# Antibody Fv edits against a Flavobacteriales SprT-like domain-containing protein

Target, an SprT-like domain-containing protein from Flavobacteriales: MDQNIATYIPEAAQGQIHTLLNDKDLQITVKKDRKTRHGDYRKLKNGGHQITVNASLNPCRFLVTLLHEIAHYHAYQFYGNGIKPHGLEWKQMFQKVLVPGVSRDA

Starting Fv, with heavy (HC) and light (LC) chains each numbered sequentially: VH: EVQLVESGGGLVQPGGSLRLSCAASGFTYNSYIMHWVRQAPGKGLEWVASIYTNVGFASYADSVKGRFTISADTSKNTAYLQMNSLRAEDTAVYYCARQQRIYDGGNLVHIVAYWGQGTLVTVSS VL: DIQMTQSPSSLSASVGDRVTITCRASQSIDDDDLAWYQQKPGKAPKLLIYSASKLQSGVPSRFSGSRSGTDFTLTISSLQPEDFATYYCQQLKSNFYLTFGQGTKVELK

The predicted pose of the binder on its target:
Amino acid sequence: MDQNIATYIPEAAQGQIHTLLNDKDLQITVKKDRKTRHGDYRKLKNGGHQITVNASLNPCRFLVTLLHEIAHYHAYQFYGNGIKPHGLEWKQMFQKVLVPGVSRDA
Amino acid sequence: EVQLVESGGGLVQPGGSLRLSCAASGFTYNSYIMHWVRQAPGKGLEWVASIYTNVGFASYADSVKGRFTISADTSKNTAYLQMNSLRAEDTAVYYCARQQRIYDGGNLVHIVAYWGQGTLVTVSS
Amino acid sequence: DIQMTQSPSSLSASVGDRVTITCRASQSIDDDDLAWYQQKPGKAPKLLIYSASKLQSGVPSRFSGSRSGTDFTLTISSLQPEDFATYYCQQLKSNFYLTFGQGTKVELK
């Protein structure tokens, strides 16, 4: 599990999350609580990617927030520039990562 | 130095099954797109199937839908093509090809630059 | 779906000739979606041009790519002996779906 996030999510989701986050250019940061948002995804200038999620969310909310941001990362990597943040491409990716089908690909 | 090596080709009767493997080395463990592309004797290149690994999106050419299944084992850095209900027209050299992301001034561009040597599948009645 | 139609299917040329191969897309496509490959007998395809006009690393500058509308062109400015091969255009739709042209065989006259 990348960056000690295992303690913030349900045990049953840890394998799926490990697979979805197994990219070396992707960094996950658990943040002290922000008032304006629970999570964030951004592309870094150095070509890397960062996801942040607030520490105080309960495990289920943490997981859903994390999957929301994971969907942004993989939508960008898969579809490329010019997609709308919550457009069809993101929705298709989010639907895919919400279903535990990734563990069946192993 | 990066390598892709296909294996699992051979002679099979119509209606039979075969599983191809594409082993990758020299690549980092990141989510990537792998393609299977085939070439019948004396013919051009034909796309067969693709997978985005770790997430598991897959797509297939119409000619193989319902018969072929692409998959990947990221722990082994290997992609697979399960071919069922084989037909004579599936006879071809099968290549695996790995898609690469290039970053150019903040723009992401995809190219398919890495190819294996191919493995021959012959379907003969 | 988008079809990629190459012309000619074959051509004969001499060393030093200027060679032009055309690939027509059935619909408008982004430059970033179009690539050109060279393939010699018994070998895997080799990427020459990506994003319609950008030269892949290690490819000689005599190769170039251009577009006019839905017509994409590969040009070899002065054909060399090692350039006798089959050439394919390739479209990468949505960074995932591949389509190849039928190929153009370049033969020694």

All structures, and all gains, losses and neutral effects, were computed rather than measured.

## The HC loops from target T19 to N81

The predicted effect of G to S at HC position 56 with Y to K at HC position 103 was detrimental. In the starting design, the initial baseline, HC G56 grazed target K96 and HC Y103 hydrogen-bonded to target Q77. The mutant could not be placed reliably, leaving the cause unclear.

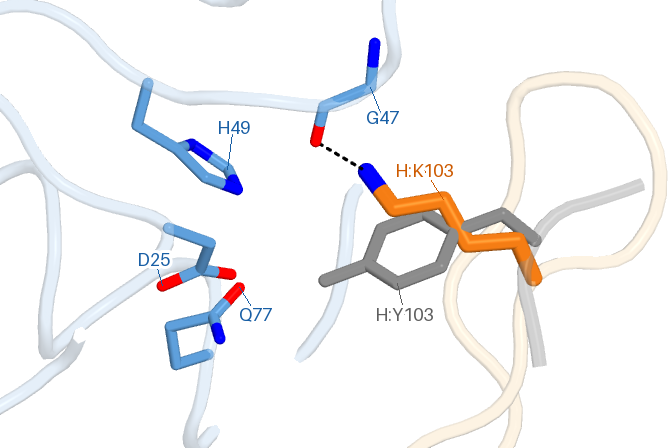
Y to K at HC position 103 near target D25, G47, H49 and Q77, with the old side chain gray, the new orange and target residues blue. Dashes in these pictures mark polar contacts in a single prediction; only those that persist from model to model count as bonds in the text.

Judged against the baseline, a mutant with N to F at HC position 54 and N to Q at HC position 107 had a far looser predicted hold. HC N54 had packed against target T19, and HC N107 had hydrogen-bonded to target N81. Larger replacements may have fitted poorly, but no dependable pose emerged.

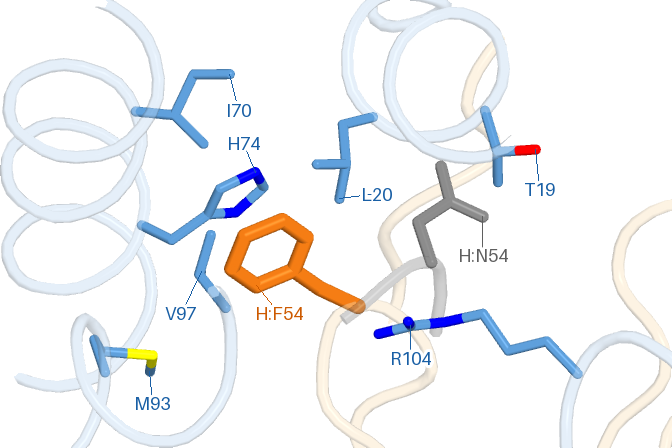
N to F at HC position 54, with target T19, L20, H74 and M93.

Combining R to K at HC position 101 with L to E at HC position 108 boosted predicted affinity and set a new baseline. The old residues had packed against target Q77 and Y76, respectively. In a shifted pose, HC K101 added a salt bridge to target D25 and hydrogen bonds to target Y73 and Q77. HC E108 formed a salt bridge with target K43 and hydrogen bonds with target H49 and Q77. These pairings apparently outweighed its proximity to the like-charged target D25.

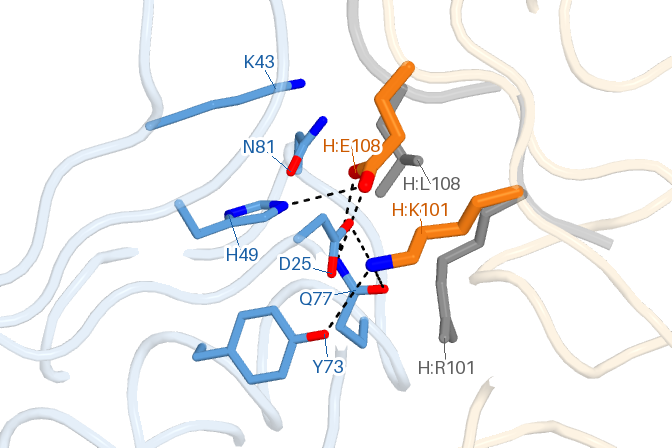
R to K at HC position 101 and L to E at HC position 108 near target D25, K43, H49 and Q77, with the old binder overlaid on the new pose.

## The surfaces around target H74 and D23

Had N to G at HC position 30 and Y to P at HC position 52 been adopted, the target would have been held far more weakly, by prediction. HC N30 had rested against target N22, while HC Y52 had hydrogen-bonded to target H74 and packed against target H74, Q77 and F78. Proline offers neither aromatic ring nor hydroxyl, and either edit could have reshaped a loop, although the mutant's placement was uncertain.

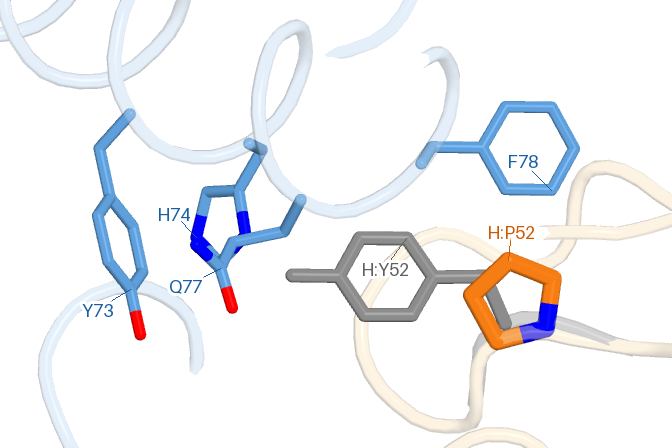
Y to P at HC position 52, overlaid on the baseline pose beside target H74, Q77 and F78.

The computed effect of Y to F at HC position 52 with K to L at HC position 101 was strongly detrimental. No reliable complex resulted. The edits removed the hydroxyl that bonded to target H74 and the charge that paired with target D25, suggesting that hydrophobic bulk was insufficient at one or both sites.

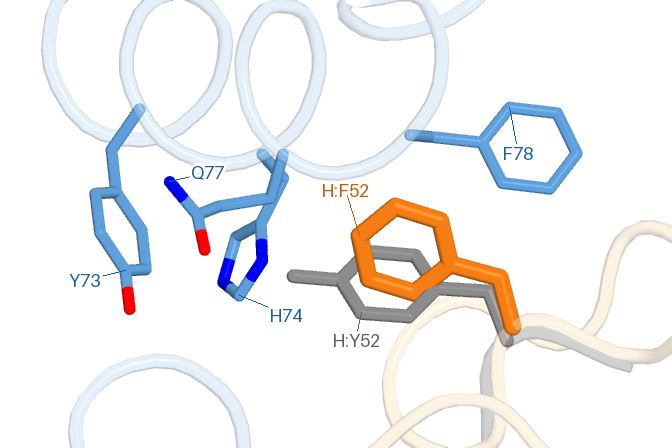
Y to F at HC position 52, overlaid on the baseline pose beside target H74, Q77 and F78.

Relative to the baseline, I to V at HC position 33 with Y to L at HC position 103 left the modelled hold neither firmer nor looser, and neither was kept. HC V33 lost marginal contacts with target Q77 and F78. HC L103 only brushed target N46 and G47, so the tyrosine's hydrogen bonds to target D25 and the G48 backbone appeared dispensable.

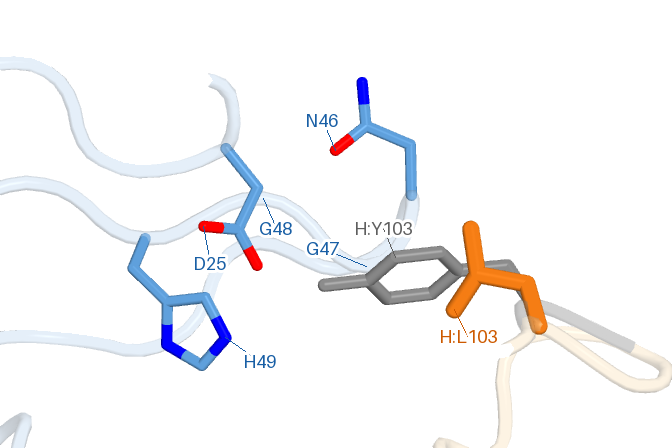
Y to L at HC position 103, with target D25, N46, G47 and G48.

Pairing S to K at HC position 31 with F to H at HC position 57 compromised predicted affinity. HC K31 traded serine's hydrogen bonds to target D23 for a salt bridge. HC H57 gained a hydrogen bond to target Y79 but lost packing against target K96. Its more polar ring may have suited target F78 and M93 less well.

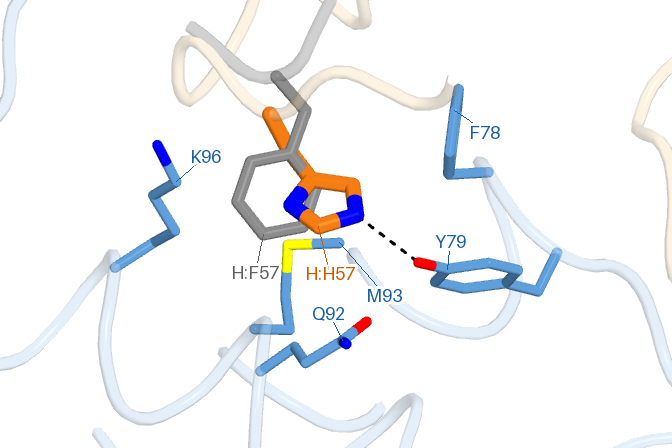
F to H at HC position 57, with target F78, Y79, Q92, M93 and K96.

## Both chains around target F78 and Y79

With Y to E at HC position 52 and F to N at LC position 96, the target was expected to be held far more weakly. Both replacements still met target F78, but HC E52 lacked tyrosine's contacts with target H74 and Q77. Small polar groups probably made poor substitutes for two aromatic rings on this surface.

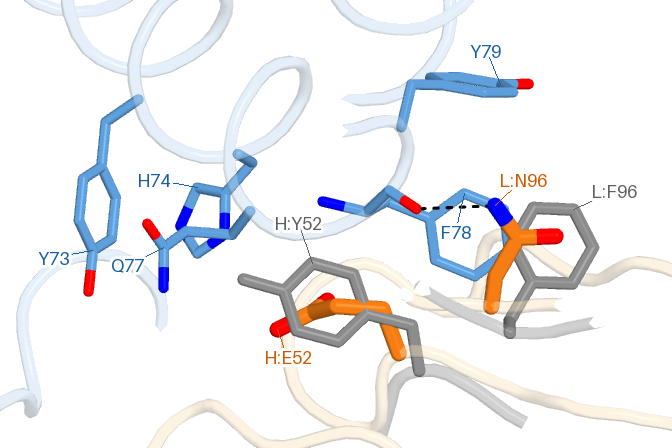
Y to E at HC position 52 and F to N at LC position 96, with target H74, Q77, F78 and Y79.

The predicted effect of H to F at HC position 110 with S to Y at LC position 94 was favorable, and both entered the baseline. HC F110, like histidine, only grazed target Q77. LC Y94 packed against target Y79, which serine had scarcely reached, and LC F96 gained contact there too. Added aromatic packing plausibly explained the gain, though neither edit was tested alone.

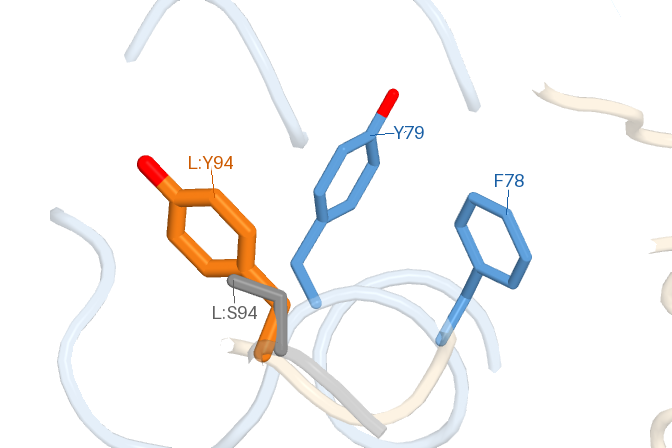
S to Y at LC position 94, with target F78 and Y79.

Judged against that baseline, N to K at HC position 54 with F to M at HC position 57 gave a firmer predicted hold, and both were carried forward. HC K54 kept asparagine's packing against target T19, reached target H74, and hydrogen-bonded to the target backbone at T19 and N22, as suits a long side chain tipped with an amine. Flexible, nonpolar HC M57 retained packing against target F78, Q92, M93 and K96, while giving up target Y79.

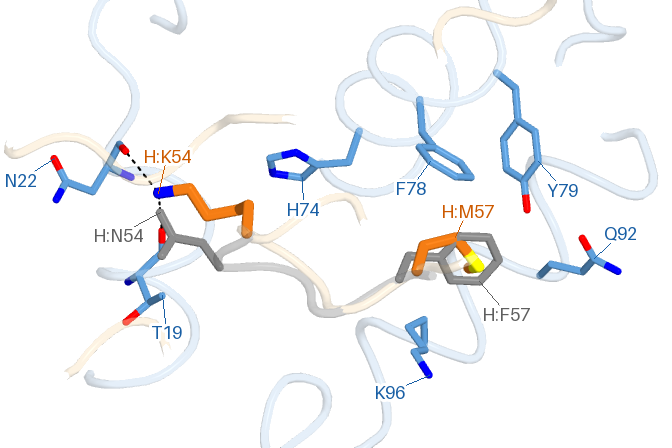
N to K at HC position 54 and F to M at HC position 57, with target T19, N22, H74, F78 and K96.

Introducing Q to L at HC position 99 with L to R at LC position 92 compromised computed affinity. Neither position contacted the target steadily before or after, so the effect was presumably indirect. Losses elsewhere included the salt bridge from HC E108 to target K43.

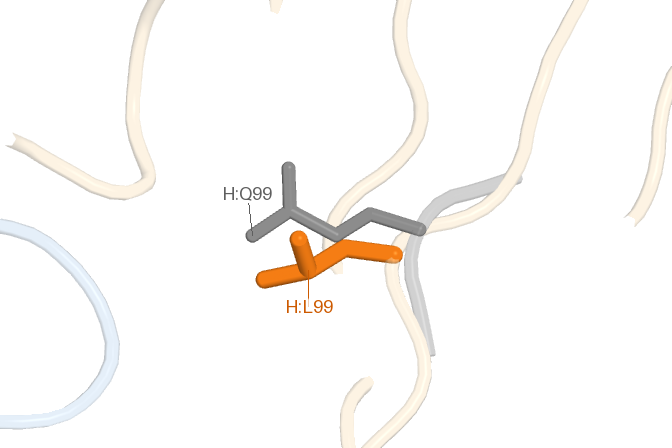
Q to L at HC position 99, with no target residue near enough to draw.

Adopting S to Y at HC position 31 and Y to Q at HC position 52 was predicted to leave the target far more weakly held. HC S31 had hydrogen-bonded to target D23, and HC Y52 had lain across target H74, Q77 and F78. Crowding at the first site or loss of the ring at the second was plausible, but no trustworthy pose distinguished them.

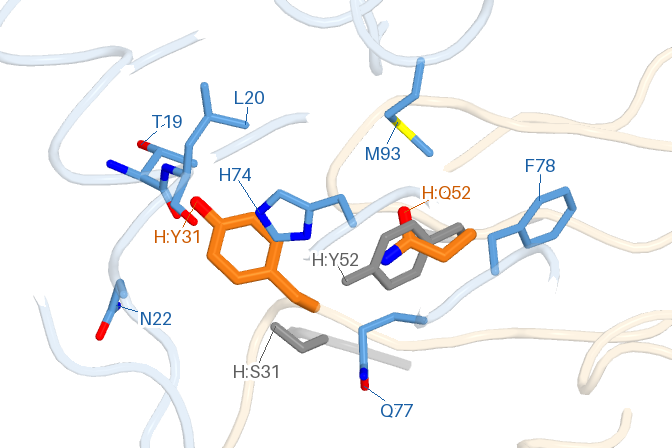
S to Y at HC position 31 and Y to Q at HC position 52, overlaid on the baseline pose near target N22, H74, Q77 and F78.

## The third LC loop and its surroundings

The modelled effect of A to T at HC position 58 with F to P at LC position 96 was roughly neutral, and the baseline stood. HC position 58 still only brushed target F78, while LC P96 preserved packing against target F78 and Y79. New contacts from HC S50 and S59 to target F78 may have offset losses elsewhere.

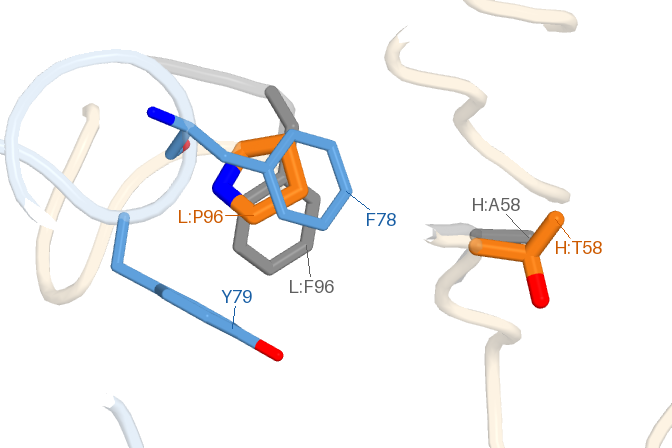
A to T at HC position 58 and F to P at LC position 96, with target F78 and Y79.

Against the baseline, L to R at LC position 92 with F to P at LC position 96 gave about the same predicted hold and was not retained. LC R92 again made no steady contact, and proline again met both target rings. This hinted that the earlier loss involving LC R92 owed more to its partner, HC L99.

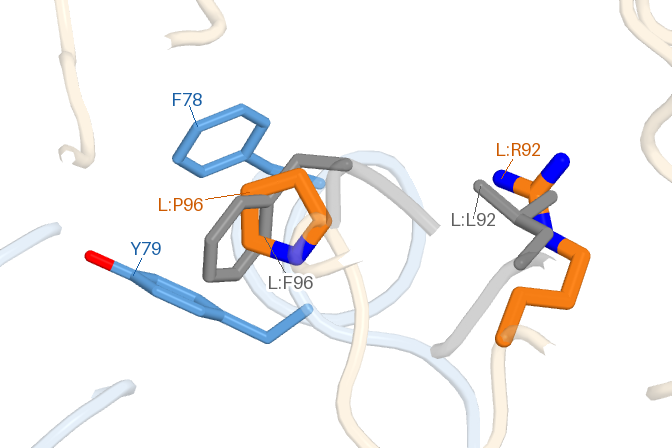
L to R at LC position 92 and F to P at LC position 96, with target F78 and Y79.

Together, F to S at HC position 110 and N to L at LC position 95 severely compromised predicted affinity. HC S110 lost a slight contact with target Q77. LC N95 had hydrogen-bonded to the target backbone at Y76 and Q77, whereas leucine, lacking a side-chain amide, merely skimmed target E89. Losing that anchor probably contributed.

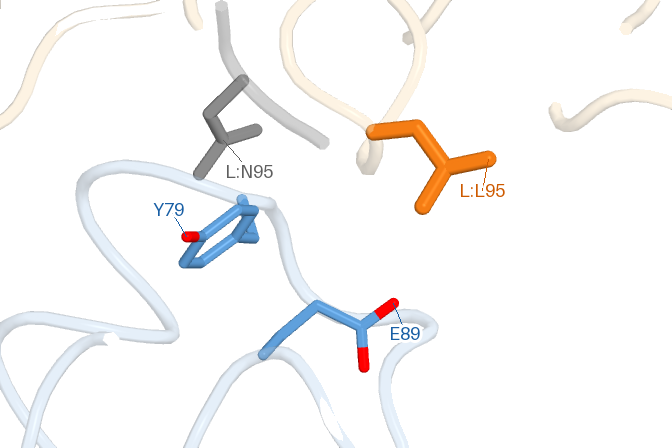
N to L at LC position 95 near target Y79 and E89, with the old binder overlaid on the new pose.

With G to I at HC position 56 and F to L at LC position 96, the target was expected to be held far more weakly. HC I56 gained a backbone hydrogen bond to target K96, but a branched residue replacing glycine may have strained the loop. LC L96 still met target F78 but, unlike proline, lost target Y79.

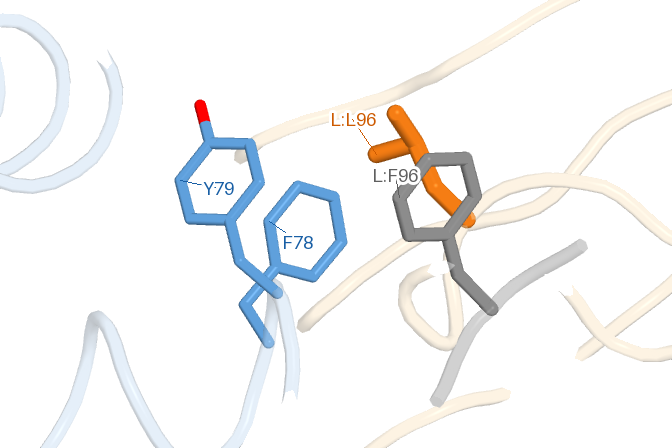
F to L at LC position 96, with target F78 and Y79.

## The first and second HC loops

The computed effect of Y to P at HC position 29 with A to G at HC position 58 was about neutral, leaving the baseline unchanged. HC P29 gave up tyrosine's hydrogen bond and packing with target D23, which therefore seemed to contribute little. HC G58 stayed at the fringe of target F78.

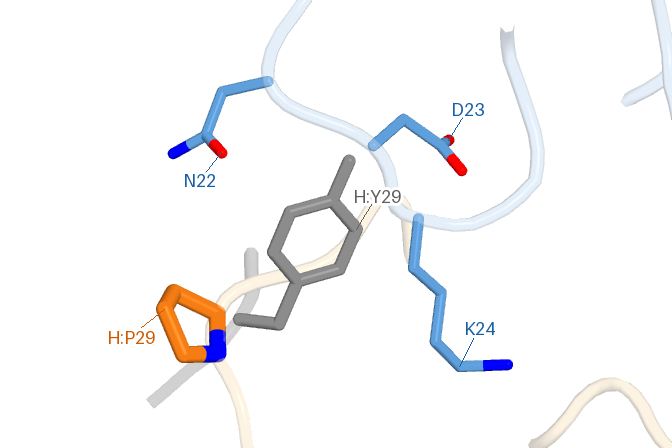
Y to P at HC position 29, with target N22, D23 and K24.

Judged against the baseline, S to R at HC position 31 with V to L at HC position 55 gave a far looser predicted hold. HC R31 exchanged a hydrogen bond to target D23 for a salt bridge to target D25, already the partner of HC K101. HC L55 kept target H74 and M93 but swapped target K96 for L20. These contacts did not readily explain so large a loss.

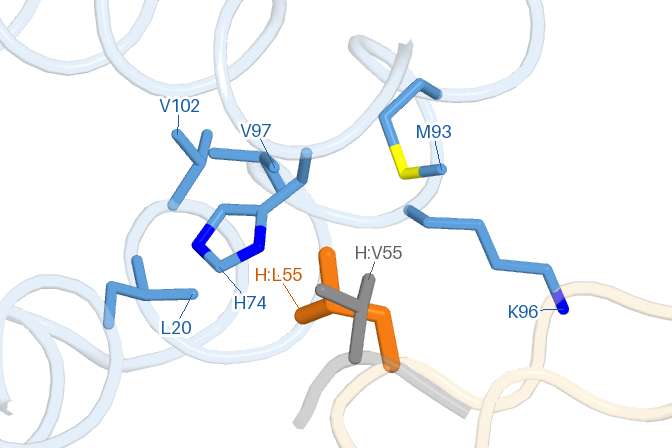
V to L at HC position 55, with target L20, H74, M93 and K96.

## The whole interface

The best design carried HC K54, M57, K101, E108 and F110 with LC Y94. Its predicted binding far exceeded that of the start, and its interface was modelled with moderate confidence.

Final sequence: VH: EVQLVESGGGLVQPGGSLRLSCAASGFTYNSYIMHWVRQAPGKGLEWVASIYTKVGMASYADSVKGRFTISADTSKNTAYLQMNSLRAEDTAVYYCARQQKIYDGGNEVFIVAYWGQGTLVTVSS VL: DIQMTQSPSSLSASVGDRVTITCRASQSIDDDDLAWYQQKPGKAPKLLIYSASKLQSGVPSRFSGSRSGTDFTLTISSLQPEDFATYYCQQLKYNFYLTFGQGTKVELK

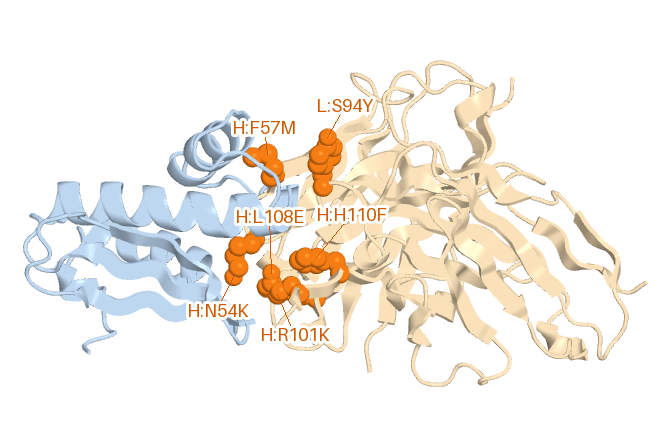
The final complex, with the target pale blue, the binder pale orange and side chains differing from the start as orange spheres.

The predictions favored a binder that covered target H74, F78, Y79 and M93 with aromatic or nonpolar side chains: HC Y52, V55 and M57, LC Y94, and phenylalanine or proline at LC position 96. Around that patch they favored polar anchors, with HC K101 opposite target D25, HC E108 opposite target K43, and HC K54 and LC N95 bonding to the target backbone. HC positions 29, 33 and 58 tolerated the edits tried.

They disfavored replacing HC Y52, enlarging HC S31 or G56, and substituting leucine for HC K101 or LC N95. Because the edits came in pairs, these single-position preferences remained inferences.